Antibody Fv variants against a Cytophagales plasmid stabilization system protein

The target was a plasmid stabilization system protein from Cytophagales: MSYNFRYSEEAEIDIFDSYLFYERKKLGLGEDFLVELEYAKRAILISPFTYRVVFKNKVRVFIIQRFPYSLYYIINGSNVDVISVFNTNQNPTKWKERLG

The starting Fv, with VH and VL each numbered sequentially, was: VH: QVQLVESGGGVVRPGRSLRLSCAASGFTLTSYFMNWVRQAPGKGLEWVAYIVGEEGYKYYRDSVKGRFTISRDDSKNTLYLQMNSLRTEDTAVYYCARSARSVAQALESDEKVGVWGLGTTVTVSS VL: DIVMTQSPLSLSVTPGEPASISCRSSQSLSLLTRFTALDWYLQKPGHSPQLLIYLASKRDSGVPDRFSGSGSGTEYTLKISRVEAEDVGVYYCMQLLHLPFTFGQGTKLEIK

Here is the predicted structure of the unmutated complex.
Amino acid sequence: MSYNFRYSEEAEIDIFDSYLFYERKKLGLGEDFLVELEYAKRAILISPFTYRVVFKNKVRVFIIQRFPYSLYYIINGSNVDVISVFNTNQNPTKWKERLG
Amino acid sequence: QVQLVESGGGVVRPGRSLRLSCAASGFTLTSYFMNWVRQAPGKGLEWVAYIVGEEGYKYYRDSVKGRFTISRDDSKNTLYLQMNSLRTEDTAVYYCARSARSVAQALESDEKVGVWGLGTTVTVSS
Amino acid sequence: DIVMTQSPLSLSVTPGEPASISCRSSQSLSLLTRFTALDWYLQKPGHSPQLLIYLASKRDSGVPDRFSGSGSGTEYTLKISRVEAEDVGVYYCMQLLHLPFTFGQGTKLEIK
């Protein structure tokens, strides 16, 4: 069974802003962050149900090792929907509100 | 009212120094992405340097690195460009420019994203 | 450095007619997202630049809706649906994604 990997608009904003933050901090660091996101995508797609459920019995978390960020995603049928790419030093209420 | 006002331009000989100031009103400098952009006579726009965030991360174009220093004084809400070892190719109108710090900030705001000052002229000639 | 190439470099337009300005980047400005840090500016004669479009397609506050931006990857376009006399000036694209940030060479728009 193959899955479609999708970022919500809010998650895309998270990615773009995180890329800009790291690249402005140090040239090339934003690219390293995107590499870690690609690793996370591949790992999730291999085994979407492996990672821990953390909210409302459906939101799962993938913890990025090199950066203080996590991907929060849900599985809808054949879709893996990333709802947040979140800095773990921030208040988690911000991404929880995205579930509506 | 959001406004940027540059000052400190002038006519100087090569090798001398100038300090440009950009007084900001209507917003807090540390909340935005702040840039210096210059325009040589009859030429297009050229980005010079930025400062961003409360940490004050900075970056410079190669042609000014080591000679120019961008900084800000948060208590005066003023951005600076210290220009040392000036060269004739530094002759330009210098603009202070505000951009959104993030996409989230830009999309959530009903205000103007981009704000530019009127510019201050630097002429480096012998 | 990313080179931003504008076309045309000069444009003469009859009032009320459309205008289109293109901007090509030497490298893709696309990331994993639908957003691209690509700005369009207008510098009217004797004035400082003003932001028209950011993120390739978003109009800044107070910019008339006759201005629109589009594009992705290496190709970007600014369109003016009906040119007015106040639109005269030099238009610049700028990429703010890869350091150093770079502008296009400018497109001068005149009224015929």

All structures and binding outcomes here were predicted from modeled complexes, and none was measured.

The first mutant combined VL T33→W and VL F35→K in CDR-L1 and was predicted to be very harmful compared with the starting design. VL T33 had rested against target E12 and I15, while VL F35 covered target E9, E12, I13 and F16. The mutant could not be placed reliably on the target. Lysine may have suited the partly hydrophobic patch poorly, or tryptophan may have been too large, but the effects were not separated. The starting design remained the baseline.

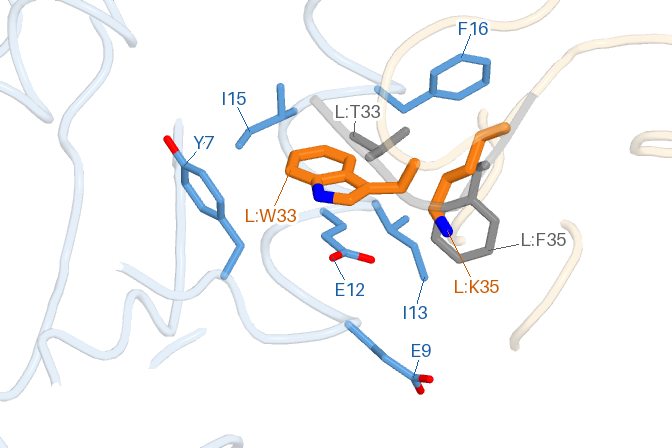
VL T33→W and VL F35→K near target E9, E12, I13, I15 and F16, with old side chains gray, new ones orange and target residues blue. These views use one predicted model apiece and draw its polar contacts as dashes; only those that persist from model to model count as bonds in the text.

VH S102→T in CDR-H3 was computed to be neutral and was not kept. Both serine and threonine lay against target D17, so the extra methyl group seemed to be tolerated without adding anything.

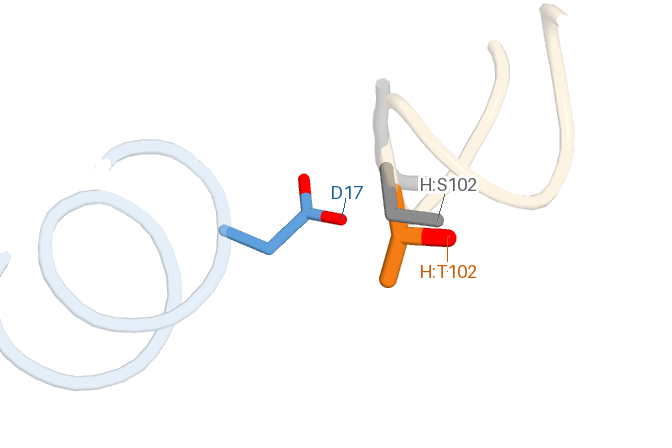
VH S102→T beside target D17.

The calculation disfavored VH Y50→Q in CDR-H2. The tyrosine had leaned on target R24 and hydrogen-bonded to its backbone, whereas glutamine hardly reached it. VH Y59 took over both roles, but the backbone hydrogen bond from VH R101 to target R24 disappeared, as did contacts with target K25 and L27. The rigid ring probably helped seat this whole region, and the tyrosine stayed.

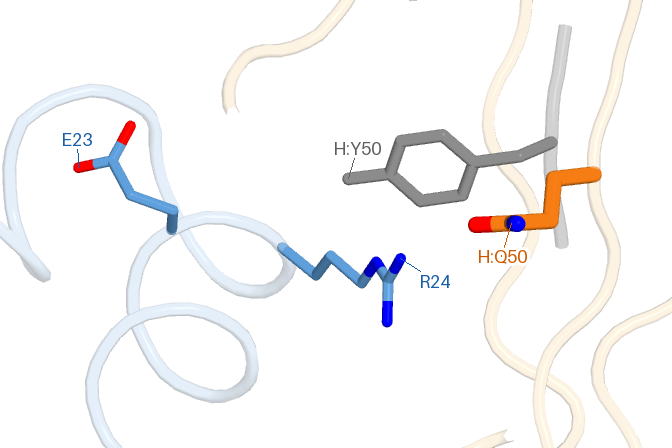
VH Y50→Q with target E23 and R24.

VL H98→R in CDR-L3 was predicted to be harmless but no help. Histidine had only grazed target Y19 and E31, while arginine made a hydrogen bond to the former and a salt bridge to the latter. The contacts did not explain why these bonds brought no gain, and the baseline was unchanged.

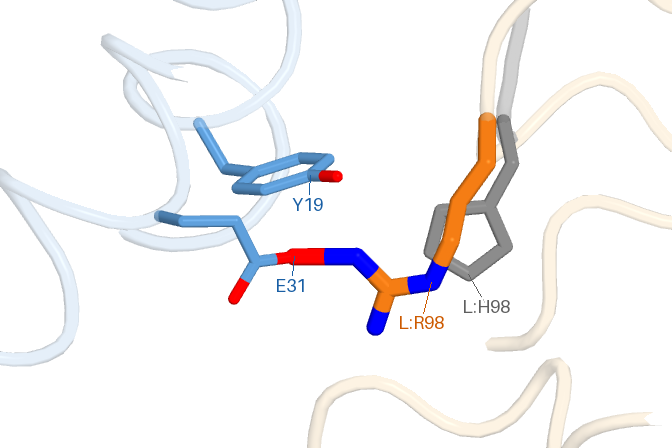
VL H98→R with target Y19 and E31.

With VL T33→E, predicted binding stayed about level with the baseline. Threonine's packing against target E12 and I15 gave way to a backbone hydrogen bond with E12, and the new carboxylate sat near that residue's own negative charge. Bond and repulsion may have offset each other. The substitution was set aside.

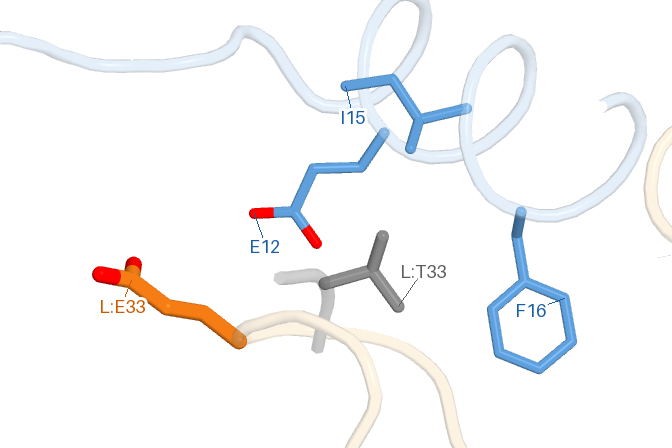
VL T33→E near target E12, I15 and F16.

VH Y59→F in CDR-H2 was neither favored nor disfavored by the calculation. Without its hydroxyl, the ring settled against target L27, a loop residue that tyrosine had only brushed. This hydrophobic pairing apparently added too little to matter, and it was not adopted.

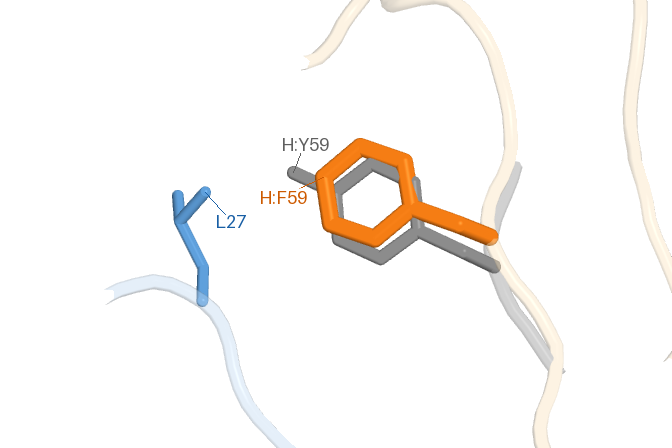
VH Y59→F beside target L27.

Pairing VH V103→K in CDR-H3 with VL L32→I in CDR-L1 was computed to be strongly unfavorable. The valine had fitted against target I13, F16 and D17, with a backbone hydrogen bond to D17, and the leucine had touched target L37. No dependable binding geometry emerged for the mutant. A charge forced against hydrophobic residues was a plausible cause, although the isoleucine could also have contributed. Both were dropped.

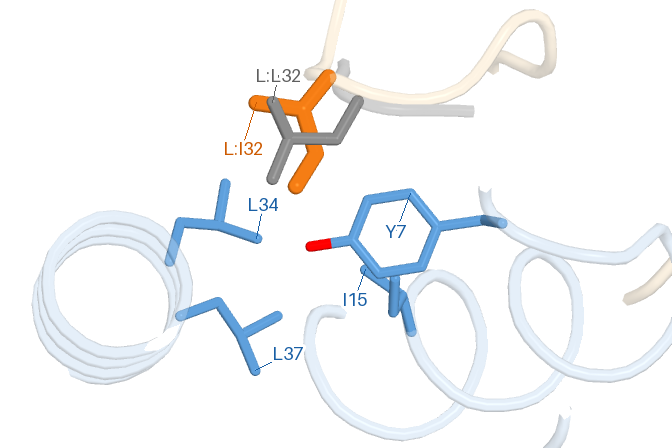
VL L32→I with target Y7, I15, L34 and L37.

VH Y57→R in CDR-H2 was predicted to be harmful and was rejected. Arginine still lay along target K25, as tyrosine had, but VH Y50 lost its hydrogen bond to the target R24 backbone and VL L99 left target L27. Another positive charge beside target R24 and K25 may have unsettled these neighbors.

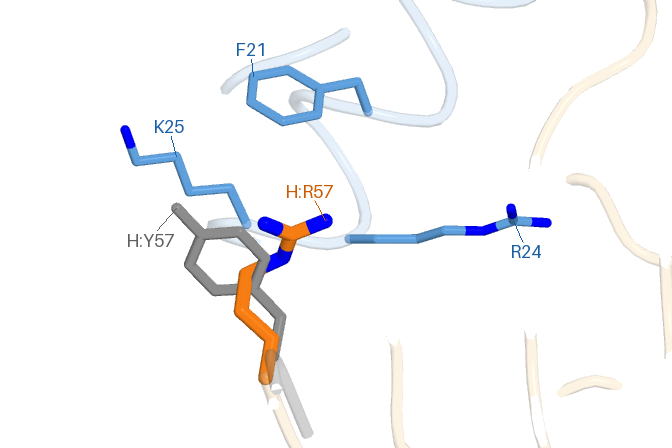
VH Y57→R near target F21, R24 and K25.

VH A104→R in CDR-H3 was predicted to be helpful and became the baseline. Alanine had offered only a backbone hydrogen bond to target D17. Arginine kept it, lay across target I13 and formed salt bridges with target E10 and D14. A long, positive side chain appeared to suit this acidic helix face well enough to outweigh its closeness to target R98.

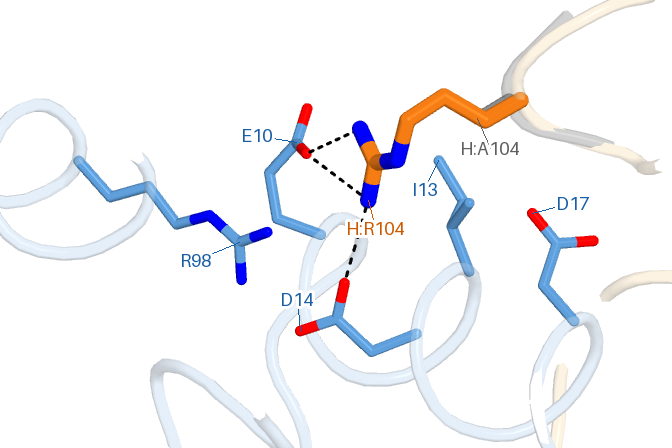
VH A104→R among target E10, I13, D14, D17 and R98.

On that baseline, the calculation favored VH F33→L in CDR-H1, which was also carried forward. Phenylalanine had pressed against target R24, whereas leucine made only slight contact in this model. VH V52 also drew away from target R24, and VH Y57 gained contact with target F21. The smaller residue may have let its neighbors settle differently, but the contacts gave no clear explanation.

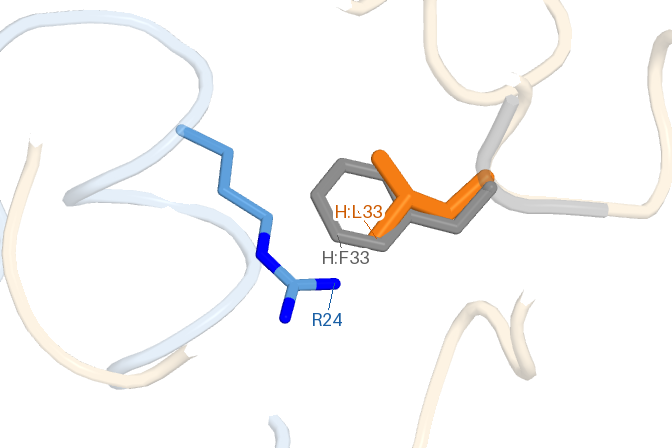
VH F33→L beside target R24.

A mutant carrying VL T36→W in CDR-L1 and VL F101→Y in CDR-L3 was computed to be favorable, and both substitutions entered the baseline. VL position 36 only skimmed target F16 before and after. At VL position 101, tyrosine hydrogen-bonded to target R24, which phenylalanine had scarcely touched. Elsewhere, VH V52 returned to target R24, VL L31 reached target L34 and VL L32 reached target Y7, while VL R34 lost its salt bridge to target E9. The added hydroxyl offered a plausible explanation, but neither substitution was tested alone.

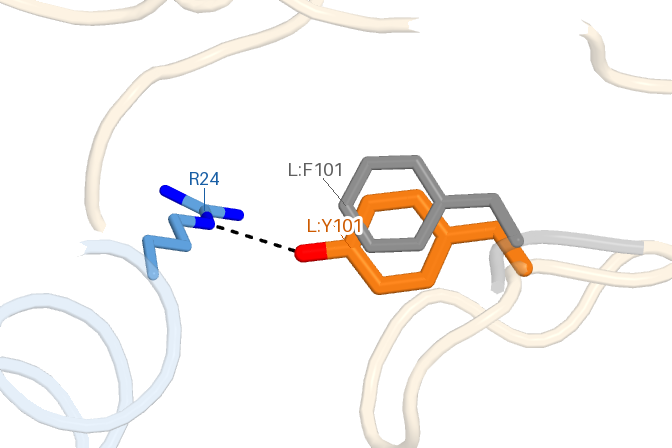
VL F101→Y beside target R24.

Against this baseline, VL L32→N was predicted to be harmless, though it was not retained. Leucine had contacted target Y7, E12 and I15, and asparagine kept only a faint touch on E12. That so much packing could go with little effect suggested that this position carried little of the interface.

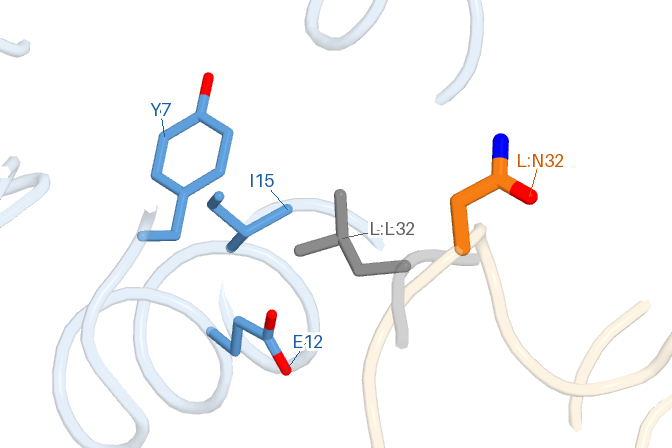
VL L32→N with target Y7, E12 and I15.

The calculation was indifferent to VH Y57→F, so tyrosine remained. Phenylalanine preserved the contacts with target F21 and K25 and added one with target R24, while VH E55 came against target F21. Taken with the earlier arginine mutant, this suggested that an uncharged ring suited the site and that the hydroxyl was dispensable.

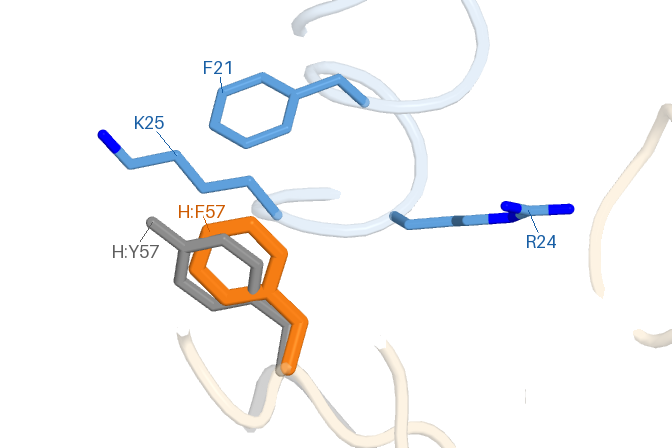
VH Y57→F near target F21, R24 and K25.

VH S102→T, tried again on the updated baseline, was once more computed to be neutral and left out. Threonine met target D17 just as serine did, and an added contact between VH Y57 and target R24 brought no evident benefit.

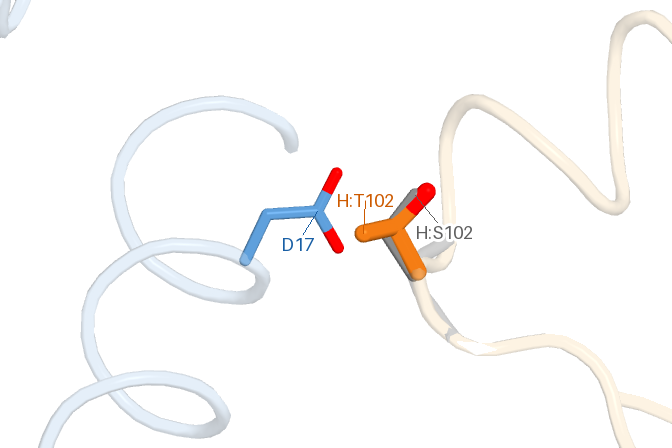
VH S102→T with target D17.

Together, VL R34→Y and VL F35→W were disfavored by the calculation. Tyrosine kept arginine's packing against target E9 and E12 and its backbone hydrogen bond to E12, but lost the salt bridge to E12 and the hydrogen bond to the target Y7 backbone. Tryptophan found no stable contact where phenylalanine had spanned target E9, E12, I13 and F16, and VL L31 parted from target L34. Lost charge pairing, excess bulk or both could have been responsible, and neither substitution was kept.

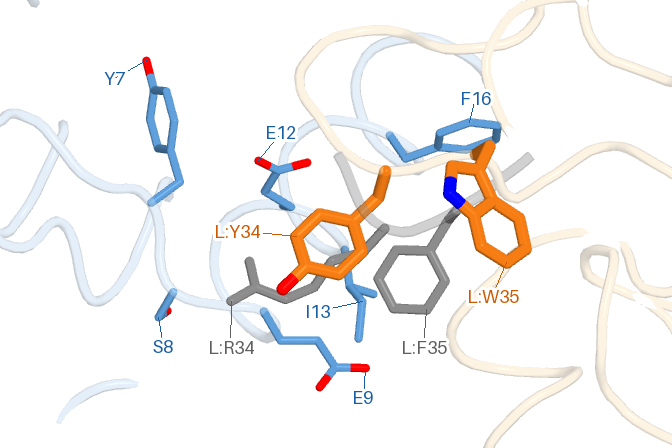
VL R34→Y and VL F35→W near target Y7, E9, E12, I13 and F16.

The VH V103→W mutant was computed to be unfavorable and was discarded. The backbone hydrogen bond to target D17 survived, but the side chain now met target F16 and L20 instead of I13 and F16. VL L97 lost target F16 and VH Y57 lost target F21, although VH R104 gained a hydrogen bond to the target E10 backbone. The indole was probably too large for the space valine had filled.

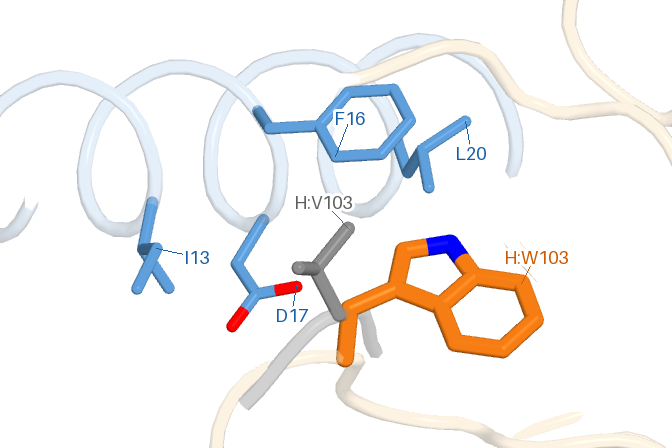
VH V103→W among target I13, F16, D17 and L20.

VL F35→I was predicted to be harmless, with no gain over the baseline, and was not adopted. Isoleucine gave up target E9 but held on to E12, I13 and F16, and VH R104 added a hydrogen bond to the target E10 backbone. A moderately sized hydrophobic side chain therefore seemed sufficient here, even without a ring.

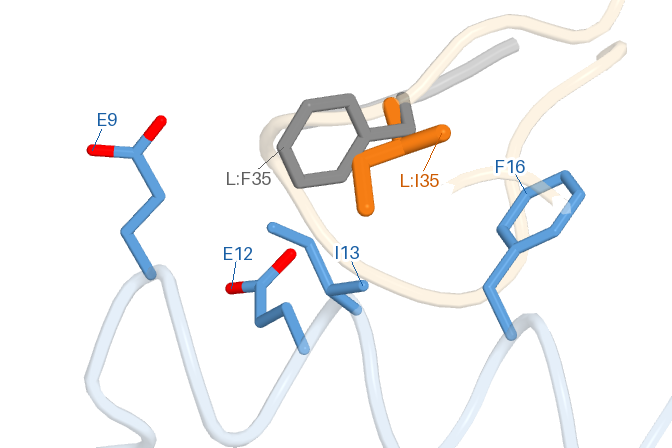
VL F35→I with target E9, E12, I13 and F16.

The best design overall carried VH F33→L, VH A104→R, VL T36→W and VL F101→Y. The calculation strongly favored it over the start and modeled its interface with confidence. Its sequence was: VH: QVQLVESGGGVVRPGRSLRLSCAASGFTLTSYLMNWVRQAPGKGLEWVAYIVGEEGYKYYRDSVKGRFTISRDDSKNTLYLQMNSLRTEDTAVYYCARSARSVRQALESDEKVGVWGLGTTVTVSS VL: DIVMTQSPLSLSVTPGEPASISCRSSQSLSLLTRFWALDWYLQKPGHSPQLLIYLASKRDSGVPDRFSGSGSGTEYTLKISRVEAEDVGVYYCMQLLHLPYTFGQGTKLEIK

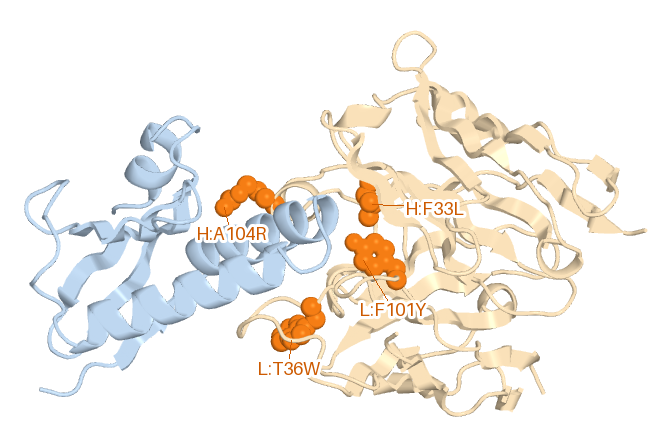
The whole final complex, with the target pale blue, the binder pale orange and side chains that differ from the start as orange spheres.

Overall, the predictions favored hydrophobic cover over target I13 and F16, with positive charge facing the acidic residues around them. That meant compact valine at VH 103 and phenylalanine or isoleucine at VL 35, with VL L31 and VL L97 against target F16 and Y19. Arginine was preferred at VH 104, where it reached target E10 and D14. VL R34 likewise paired with target E12, though its contribution was never isolated.

Around target R24 and K25, the predictions favored uncharged packing and hydrogen bonding: tyrosine at VH 50, an aromatic ring at VH 57, leucine over phenylalanine at VH 33, and VL Y101 as tested alongside VL W36. VH positions 59 and 102 and VL positions 32, 33 and 98 tolerated the single substitutions tried, but new contacts there brought no predicted gain. The calculations argued against glutamine at VH 50, arginine at VH 57 and tryptophan at VH 103. Less certainly, because the evidence came from paired substitutions, they also argued against lysine at VH 103 or VL 35 and against larger aromatic residues across VL 33 to 35.